# A nanobody against phosphoribosylglycinamide formyltransferase

The surface this nanobody covered was formed mainly by two helices and a loop, with hydrophobic side chains lying among charged ones. It belonged to phosphoribosylglycinamide formyltransferase from Sphingomonadales, possibly just one domain of that protein.

Target sequence: MLAQTPVAIVPGDTAESLARRVQFAEHQLYPATLAAFVTRERSPDYLRGRVRELAMALPEADEVVSHGMPCFGIVKGKKFAYFTEDHHGDGKIALLVKISGADEQAALIEMDADRYYRPAYFGDGWVGIRLDLGDTDWDAIGEWLRKSWLAVAPKKLAGLMAVAEDF

Starting nanobody: QVQLQESGGGLVQPGGSLRLSCAASGSIFSNNRMGWYRQTPGNQRELVATISSGGRTNYADSLKGRFTISRENAENTVYLQMNSLKPEDTAIYYCKYLDISRGVSLNMYWGQGTQVTVSS

Structure prediction before any mutation:
């Protein structure tokens, strides 16, 4: 959403003087609005909302707070994702998802250590994916969430997802 | 499927140099990371150096300065320039290829290895 700046109408204004005043206000607004727009992609509220939207689109997904952080799980089932801010003092805003194990974790970190990392206290079955780098690929995040969801879903529910994906 | 072909290994005297090459072919994803690991008998493979398709490098701390990794993207080929070689550098050198296709599909391949022997 773009902001608007009020522009005063004063006695003695001509069409030209008002137009110049409006143009000046727009020039001041554009740089500030652009700066706010760019930093929005790193804001915790924005990043959390994007993760929530994608995670909650998965079948039977539910959001709860666990250990002081938002997490996403299957209703009456296992957790498949965590949204973290400064987890144990790490200064990161990230998504944590299930992976197949230590070999996958190590390979992801080797591929891109700026983006993938070993999250504290989650073990080798999880990977952290930074969301605070300013270049998040949200299609890829959606696929990471789906993959994690499949790793923890009950067989019946996973089977229904597989059939839907074939269509 | 990705295939890796290493070359450039051999016997060299201490203080000498070698240049290893690894050419990747097959289903190459443009955003990838290639590099070199080495292994001595009875030990795990250890990192030597990696380089992304964008040119970002990573080196084992002890080897930075003596070894230089580079790549030619048009040929999907990476090179390891190894200078001031020591007997401790004797090992089988393996090429490794990584990509993440579609943002989530991790693909990893190893070459067959090339022997480097440093002895007087």
């Amino acid at each position: 959403m773009l902001a608007q700046t009020p522009v005063a109408i004063v006695p003695g204004d001509t069409a030209e003087s008002l137009a110049r005043r409006v143009q000046f206000a727009e020039h001041q607004l554009y740089p500030a609005t652009l700066a706010a727009f760019v930093t929005r992609e790193r804001s915790p509220d924005y990043l959390r909302g994007r993760v929530r939207e994608l995670a909650m689109a998965l079948p039977e997904a539910d959001e709860v707070v666990s250990h002081g952080m938002p997490c996403f799980g299957i209703v009456k089932g296992k957790k498949f994702a965590y949204f973290t801010e400064d987890h144990h003092g790490d200064g990161k805003i990230a998504l944590l998802v299930k992976i197949s194990g230590a070999d996958e974790q190590a390979a992801l970190i080797e591929m891109d250590a700026d983006r993938y990392y070993r999250p504290a206290y989650f073990g080798d079955g999880w990977v952290g994916i930074r969301l605070d780098l300013g270049d998040t690929d949200w299609d890829a995040i959606g696929e990471w969430l789906r993959k994690s969801w499949l790793a923890v879903a009950p067989k019946k529910l996973a089977g229904l997802m597989a059939v839907a994906e074939d269509f | 499927q990705v295939q890796l072909q290493e070359s450039g290994g051999g016997l060299v005297q201490p203080g000498g140099s070698l240049r290893l090459s690894c050419a990747a072919s097959g289903s190459i994803f443009s955003n990838n990371r290639m590099g070199w690991y080495r292994q001595t008998p009875g030990n795990q493979r250890e990192l030597v150096a990696t380089i992304s398709s964008g040119g970002r490098t990573n080196y084992a701390d002890s080897l930075k300065g003596r070894f230089t990794i580079s790549r030619e993207n048009a040929e999907n080929t990476v090179y390891l320039q190894m200078n001031s070689l020591k007997p401790e550098d004797t090992a089988i050198y393996y090429c490794k290829y990584l990509d993440i296709s579609r943002g989530v599909s991790l693909n990893m391949y190893w070459g067959q290895g090339t022997q480097v022997t440093v002895s007087s």

Residues are numbered sequentially along each chain, without an antibody numbering scheme. Every structure and every effect on binding described here came from computation, not experiment.

At the start, the binder's Arg33, Tyr37, Lys96 and Leu98 gathered around the target's Glu110 and Met111, while its Arg56 paired with target Asp114. Further along CDR3, Ile100 lay against target Leu108, Met111 and Tyr116, Val104 against Glu143 and Trp144, and Leu106 against Glu104 and Ala107. Each candidate was made from the current lead, the best design so far, and compared with it.

## 1. Ile100 to Thr

Changing Ile100 to Thr in CDR3 sharply decreased predicted affinity. Isoleucine had rested on the target's Leu108, Met111 and Tyr116, whereas this candidate could not be docked reliably. A smaller, polar side chain probably suited that oily patch poorly.

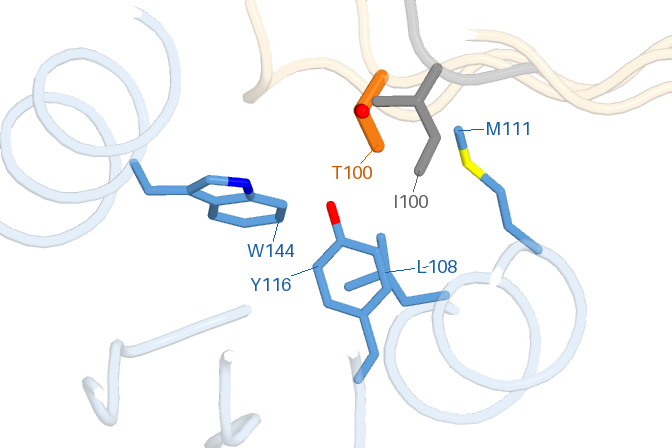
Ile100 to Thr beside Leu108, Met111, Tyr116 and Trp144, with the old side chain gray, the new one orange and target residues blue. Each close-up shows one of several predicted models, with close polar atoms joined by dashes; only those that persist from model to model count as bonds in the text.

## 2. Leu98 to Phe

With Leu98 to Phe, also in CDR3, computed binding went down. The ring kept leucine's contacts with target Glu110 and Met111, and binder Met108 reached target Ala107. However, the binder's Arg33 and Lys96 lost contacts with Glu110, suggesting that the extra bulk disturbed its neighbors.

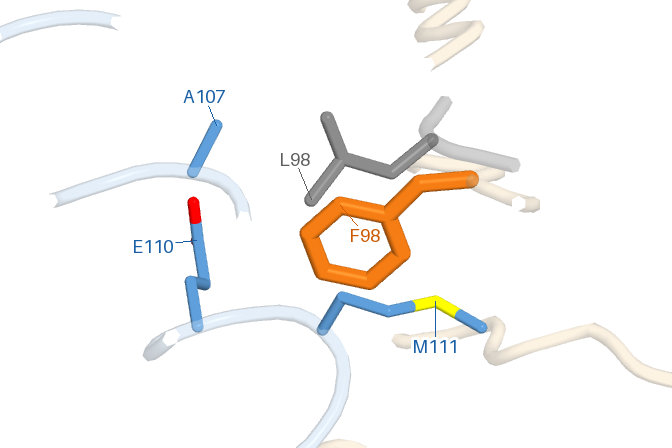
Leu98 to Phe, shown with target Ala107, Glu110 and Met111.

## 3. Ile100 to Pro

Ile100 to Pro was expected to hurt badly. The packing against target Leu108, Met111 and Tyr116 gave way to an uncertain binding arrangement. Proline has little reach and constrains the backbone, and either might have mattered.

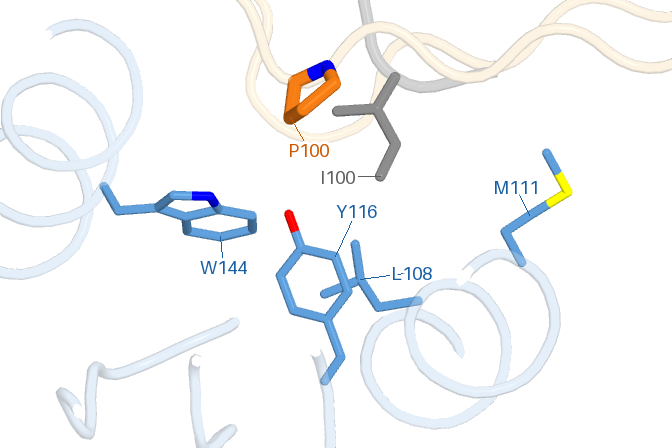
Ile100 to Pro near target Leu108, Met111, Tyr116 and Trp144.

## 4. Gly103 to Arg

Predicted affinity increased with Gly103 to Arg in CDR3. Glycine's backbone hydrogen bond to target Trp144 was replaced by a salt bridge to Glu143, and binder Val104 gained contact with target Ala140. These gains apparently outweighed the nearby positive charge of target Arg146 and looser packing around Glu110. This candidate became the current lead.

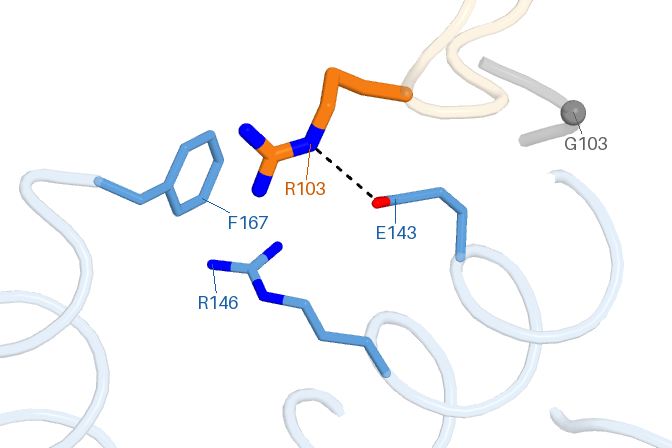
Gly103 to Arg with target Glu143, Arg146 and Phe167, the old binder overlaid on the new pose.

## 5. Ile100 to Leu

Computed binding fell steeply with Ile100 to Leu. In this comparison, isoleucine only grazed target Leu108, Met111 and Tyr116, and the leucine candidate found no dependable placement. The two residues are equally large and similarly hydrophobic, so branching may have mattered, but the contacts could not settle it.

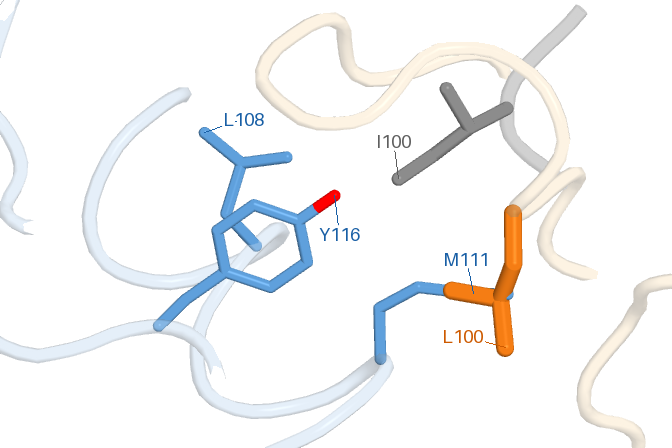
Ile100 to Leu with target Leu108, Met111 and Tyr116, the candidate overlaid on the earlier design's pose.

## 6. Asp99 to Ala

Asp99 to Ala, in CDR3, was expected to help. Both side chains merely brushed target Met111, but binder Lys96 regained its packing against target Glu110. Removing a negative charge near an acidic stretch of the target may have eased the approach. The current lead now carried Ala99 and Arg103.

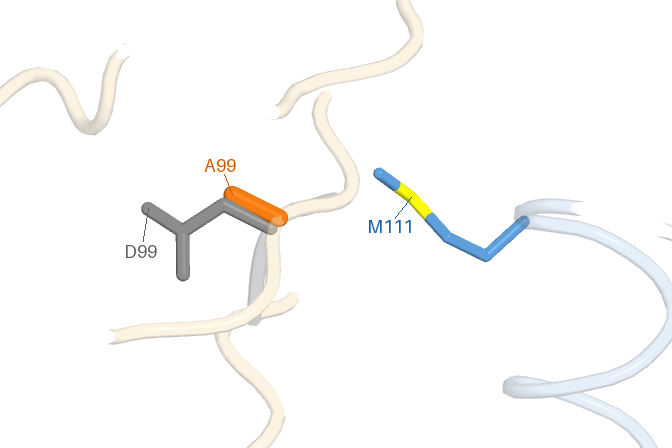
Asp99 to Ala next to target Met111.

## 7. Ala99 to Ile

Ala99 to Ile decreased predicted affinity. Alanine's faint contact with target Met111 disappeared, and isoleucine found no lasting partner. Its bulk added no packing and may have altered the loop's shape.

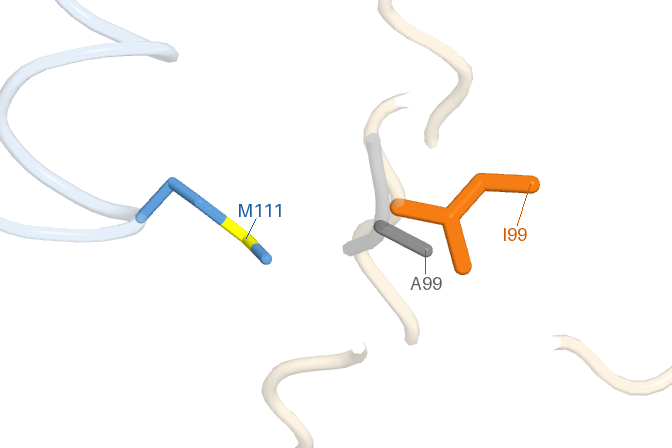
Ala99 to Ile, drawn with target Met111.

## 8. Val104 to Ile

Val104 to Ile, in CDR3, sent computed binding far down. Both residues lay against target Ala140, Glu143, Trp144 and Lys147, with a backbone hydrogen bond to Lys147. The contacts therefore left the loss unexplained, although the site might have been too snug for another carbon.

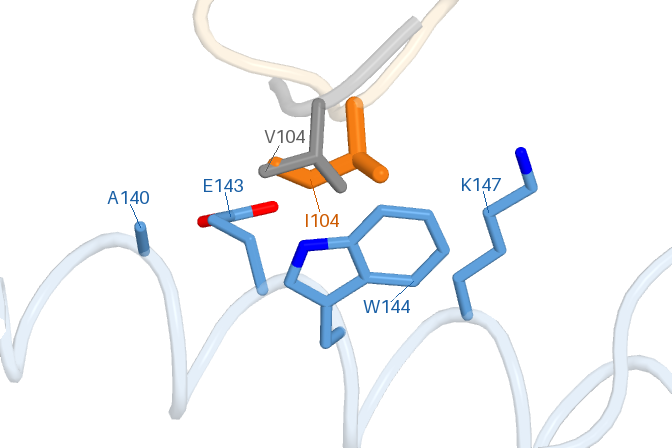
Val104 to Ile among target Ala140, Glu143, Trp144 and Lys147.

## 9. Ile100 to Lys

For Ile100 to Lys, predicted affinity dropped heavily. Lysine kept contact with target Met111 and Tyr116 but lost Leu108, and binder Arg56 lost a salt bridge to target Asp112. A charged tip was probably a poor match for this hydrophobic patch.

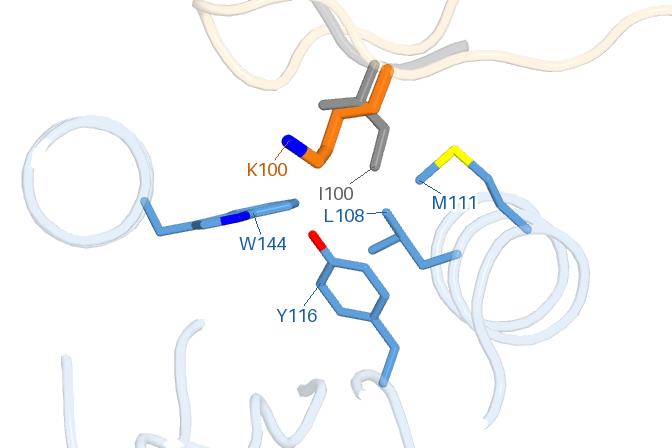
Ile100 to Lys alongside target Leu108, Met111, Tyr116 and Trp144.

## 10. Arg56 to Leu

Arg56 to Leu, in CDR2, left computed binding about level. Arginine had formed salt bridges with target Asp112 and Asp114, while leucine made no consistent contact. Those bridges apparently contributed little, as is common for charge pairs exposed to water. The current lead kept Arg56.

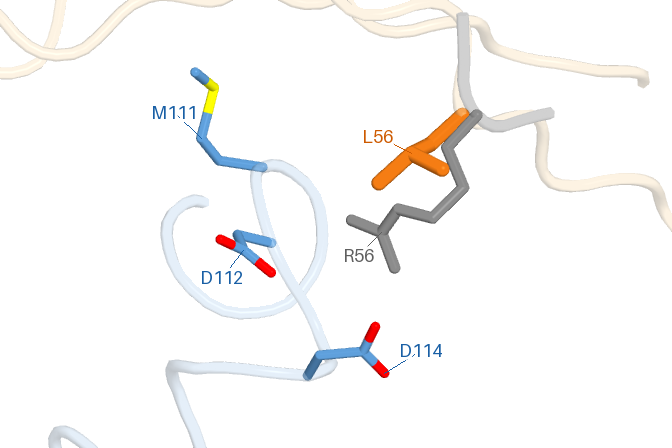
Arg56 to Leu with target Met111, Asp112 and Asp114.

## 11. Asn32 to Asp and Val104 to Asn

Together, Asn32 to Asp in CDR1 and Val104 to Asn were expected to hurt greatly. Position 32 hardly met target Met111 in either form. Asn104 gained a hydrogen bond to the backbone of target Ala140 but lost valine's packing on Ala140 and Lys147. Polarity in this nook could have been costly, though the new charge at 32 might also have contributed.

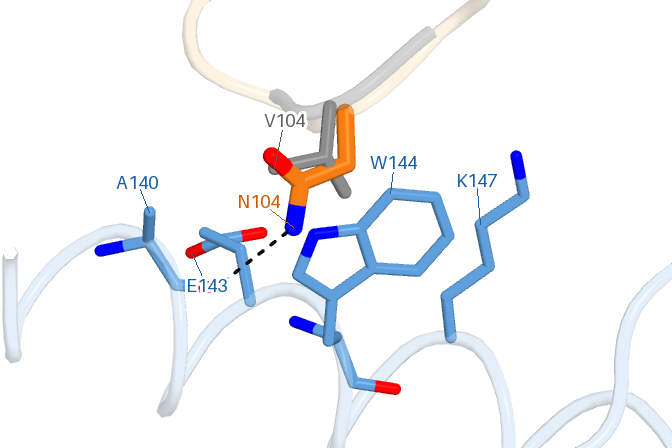
Val104 to Asn amid target Ala140, Glu143, Trp144 and Lys147.

## 12. Asn31 to Arg and Arg56 to Tyr

Predicted affinity decreased when Asn31 to Arg in CDR1 accompanied Arg56 to Tyr. Position 31 still only skimmed target Met111, and now Asp137 too. Tyr56 gave up both salt bridges, and binder Leu106 lost contact with target Leu108. Leu56 had shed those bridges harmlessly, so the cause probably lay elsewhere, and neither change could be singled out.

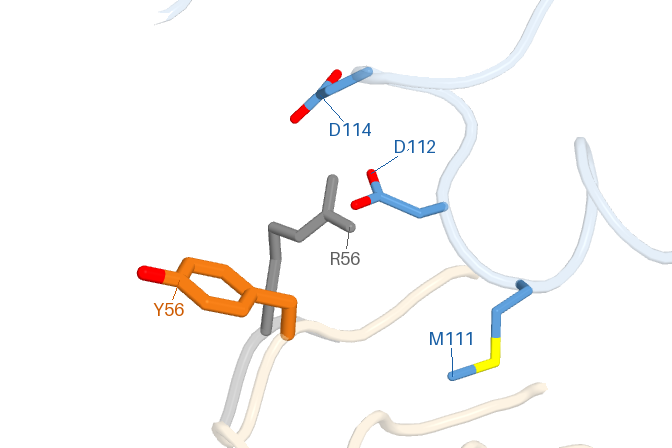
Arg56 to Tyr near target Met111, Asp112 and Asp114.

## 13. Arg56 to Ser and Arg103 to Leu

Combining Arg56 to Ser with Arg103 to Leu made little difference to computed binding. Ser56 lost the bridges to target Asp112 and Asp114. Leu103 scarcely reached target Glu143, giving up arginine's bridges to Glu143 and Glu165 but also its likely repulsion from Arg146. The earlier gain at 103 may therefore not have depended on charge. The current lead kept both arginines.

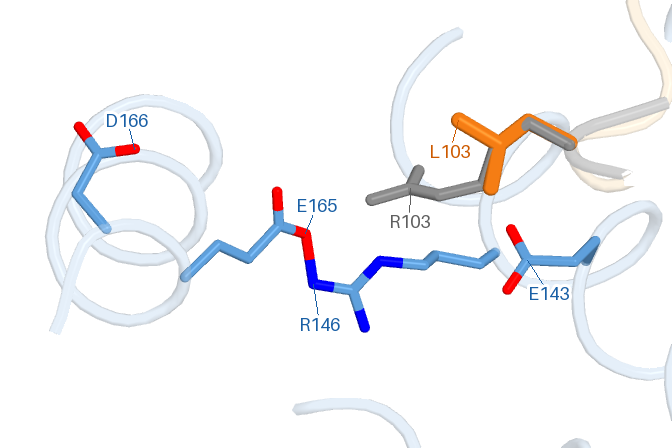
Arg103 to Leu with target Glu143, Arg146, Glu165 and Asp166.

## 14. Leu98 to Phe

In the lead carrying Ala99 and Arg103, Leu98 to Phe caused a large decrease in predicted affinity. Phenylalanine kept target Glu110 and Met111 but lost Ala107, which binder Met108 contacted instead. Binder Lys96 again lost its packing against Glu110, consistent with crowding by the ring.

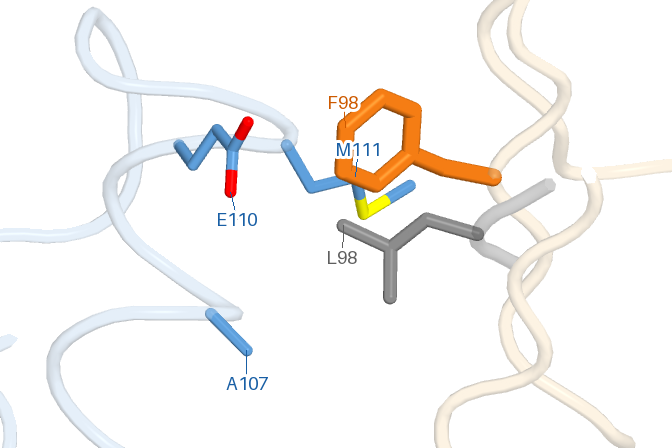
Leu98 to Phe beside target Ala107, Glu110 and Met111.

## 15. Arg33 to Gln

Arg33 to Gln, in CDR1, was expected to hurt. Glutamine preserved the packing and hydrogen bond to target Met111 and added a bond to the backbone of Glu110. Elsewhere, binder Lys96 lost packing against target Glu110, and binder Leu106 against target Leu108. Arginine's length or charge may have helped seat the binder.

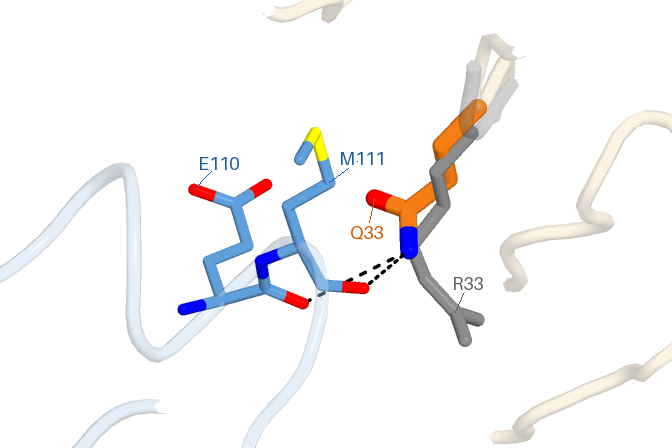
Arg33 to Gln with target Glu110 and Met111.

## 16. Ile100 to Leu and Ser105 to Asp

Computed binding went up with Ile100 to Leu plus Ser105 to Asp, both in CDR3. Leucine kept target Leu108, Met111 and Tyr116 and also reached Trp144. Where serine had scarcely met target Lys147, aspartate formed a salt bridge. Binder Arg56 lost its bridge to target Asp112, and binder Lys96 its packing against Glu110.

Leu100 alone had fared badly in an earlier lead, so its effect seemed to depend on context, and neither change could take sole credit. Both entered the current lead.

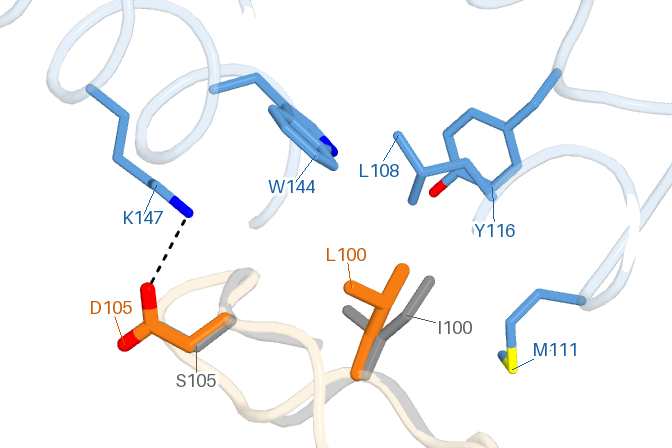
Ile100 to Leu and Ser105 to Asp with target Leu108, Met111, Tyr116, Trp144 and Lys147.

## 17. Leu98 to Trp and Asp105 to Gln

Pairing Leu98 to Trp with Asp105 to Gln greatly decreased predicted affinity. Tryptophan kept target Glu110 and Met111 but lost Ala107, and neutral glutamine gave up the bridge to target Lys147. Binder Arg33 also lost its hydrogen bond to target Glu110, and binder Leu106 its contact with target Glu104. Crowding, lost charge pairing or both could have been responsible.

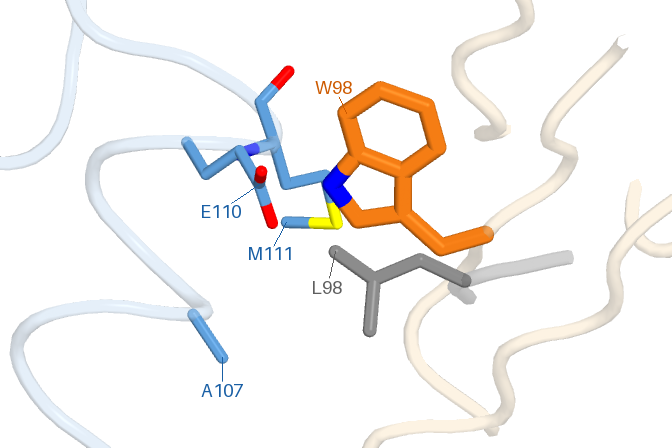
Leu98 to Trp near target Ala107, Glu110 and Met111.

## What the predictions favored

Candidate 16 was the best overall, carrying Asp99 to Ala, Ile100 to Leu, Gly103 to Arg and Ser105 to Asp. Its interface was modelled confidently, and its predicted affinity was far above the starting design's.

Final nanobody: QVQLQESGGGLVQPGGSLRLSCAASGSIFSNNRMGWYRQTPGNQRELVATISSGGRTNYADSLKGRFTISRENAENTVYLQMNSLKPEDTAIYYCKYLALSRRVDLNMYWGQGTQVTVSS

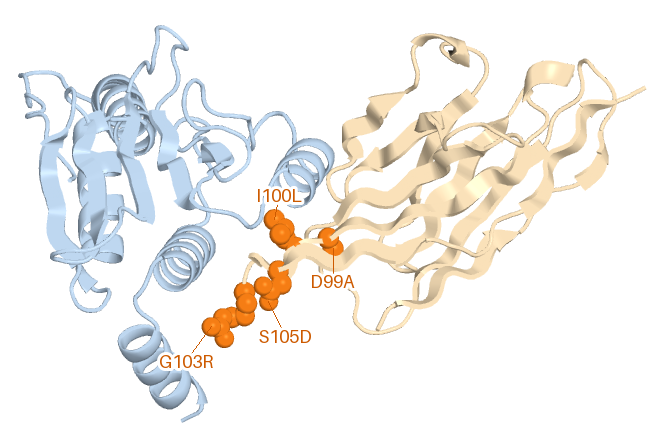
The final complex, with the target pale blue, the binder pale orange and side chains that differ from the start as orange spheres.

The predictions favored a closely fitted, aliphatic CDR3. That meant binder Leu98 over target Ala107, Glu110 and Met111, and Val104 against target Ala140 and Trp144. Position 100 suited isoleucine or, alongside Ala99 and Asp105, leucine on the patch formed by target Leu108, Met111 and Tyr116. Binder Leu106 added packing, though it was never varied.

Around that core, they favored binder Arg33 at the backbone of target Glu110 and Met111, and a small, neutral residue at 99. The untested Tyr37 and Lys96 held target Glu110. Arginine beat glycine at 103, although its charge may have been dispensable, and Asp105 complemented target Lys147 as part of a paired change. The salt bridges from binder position 56 appeared optional.

The changes to avoid, by these predictions, were aromatic rings at 98, bulk at 99, threonine, proline or lysine at 100, and a larger or possibly a polar side chain at 104.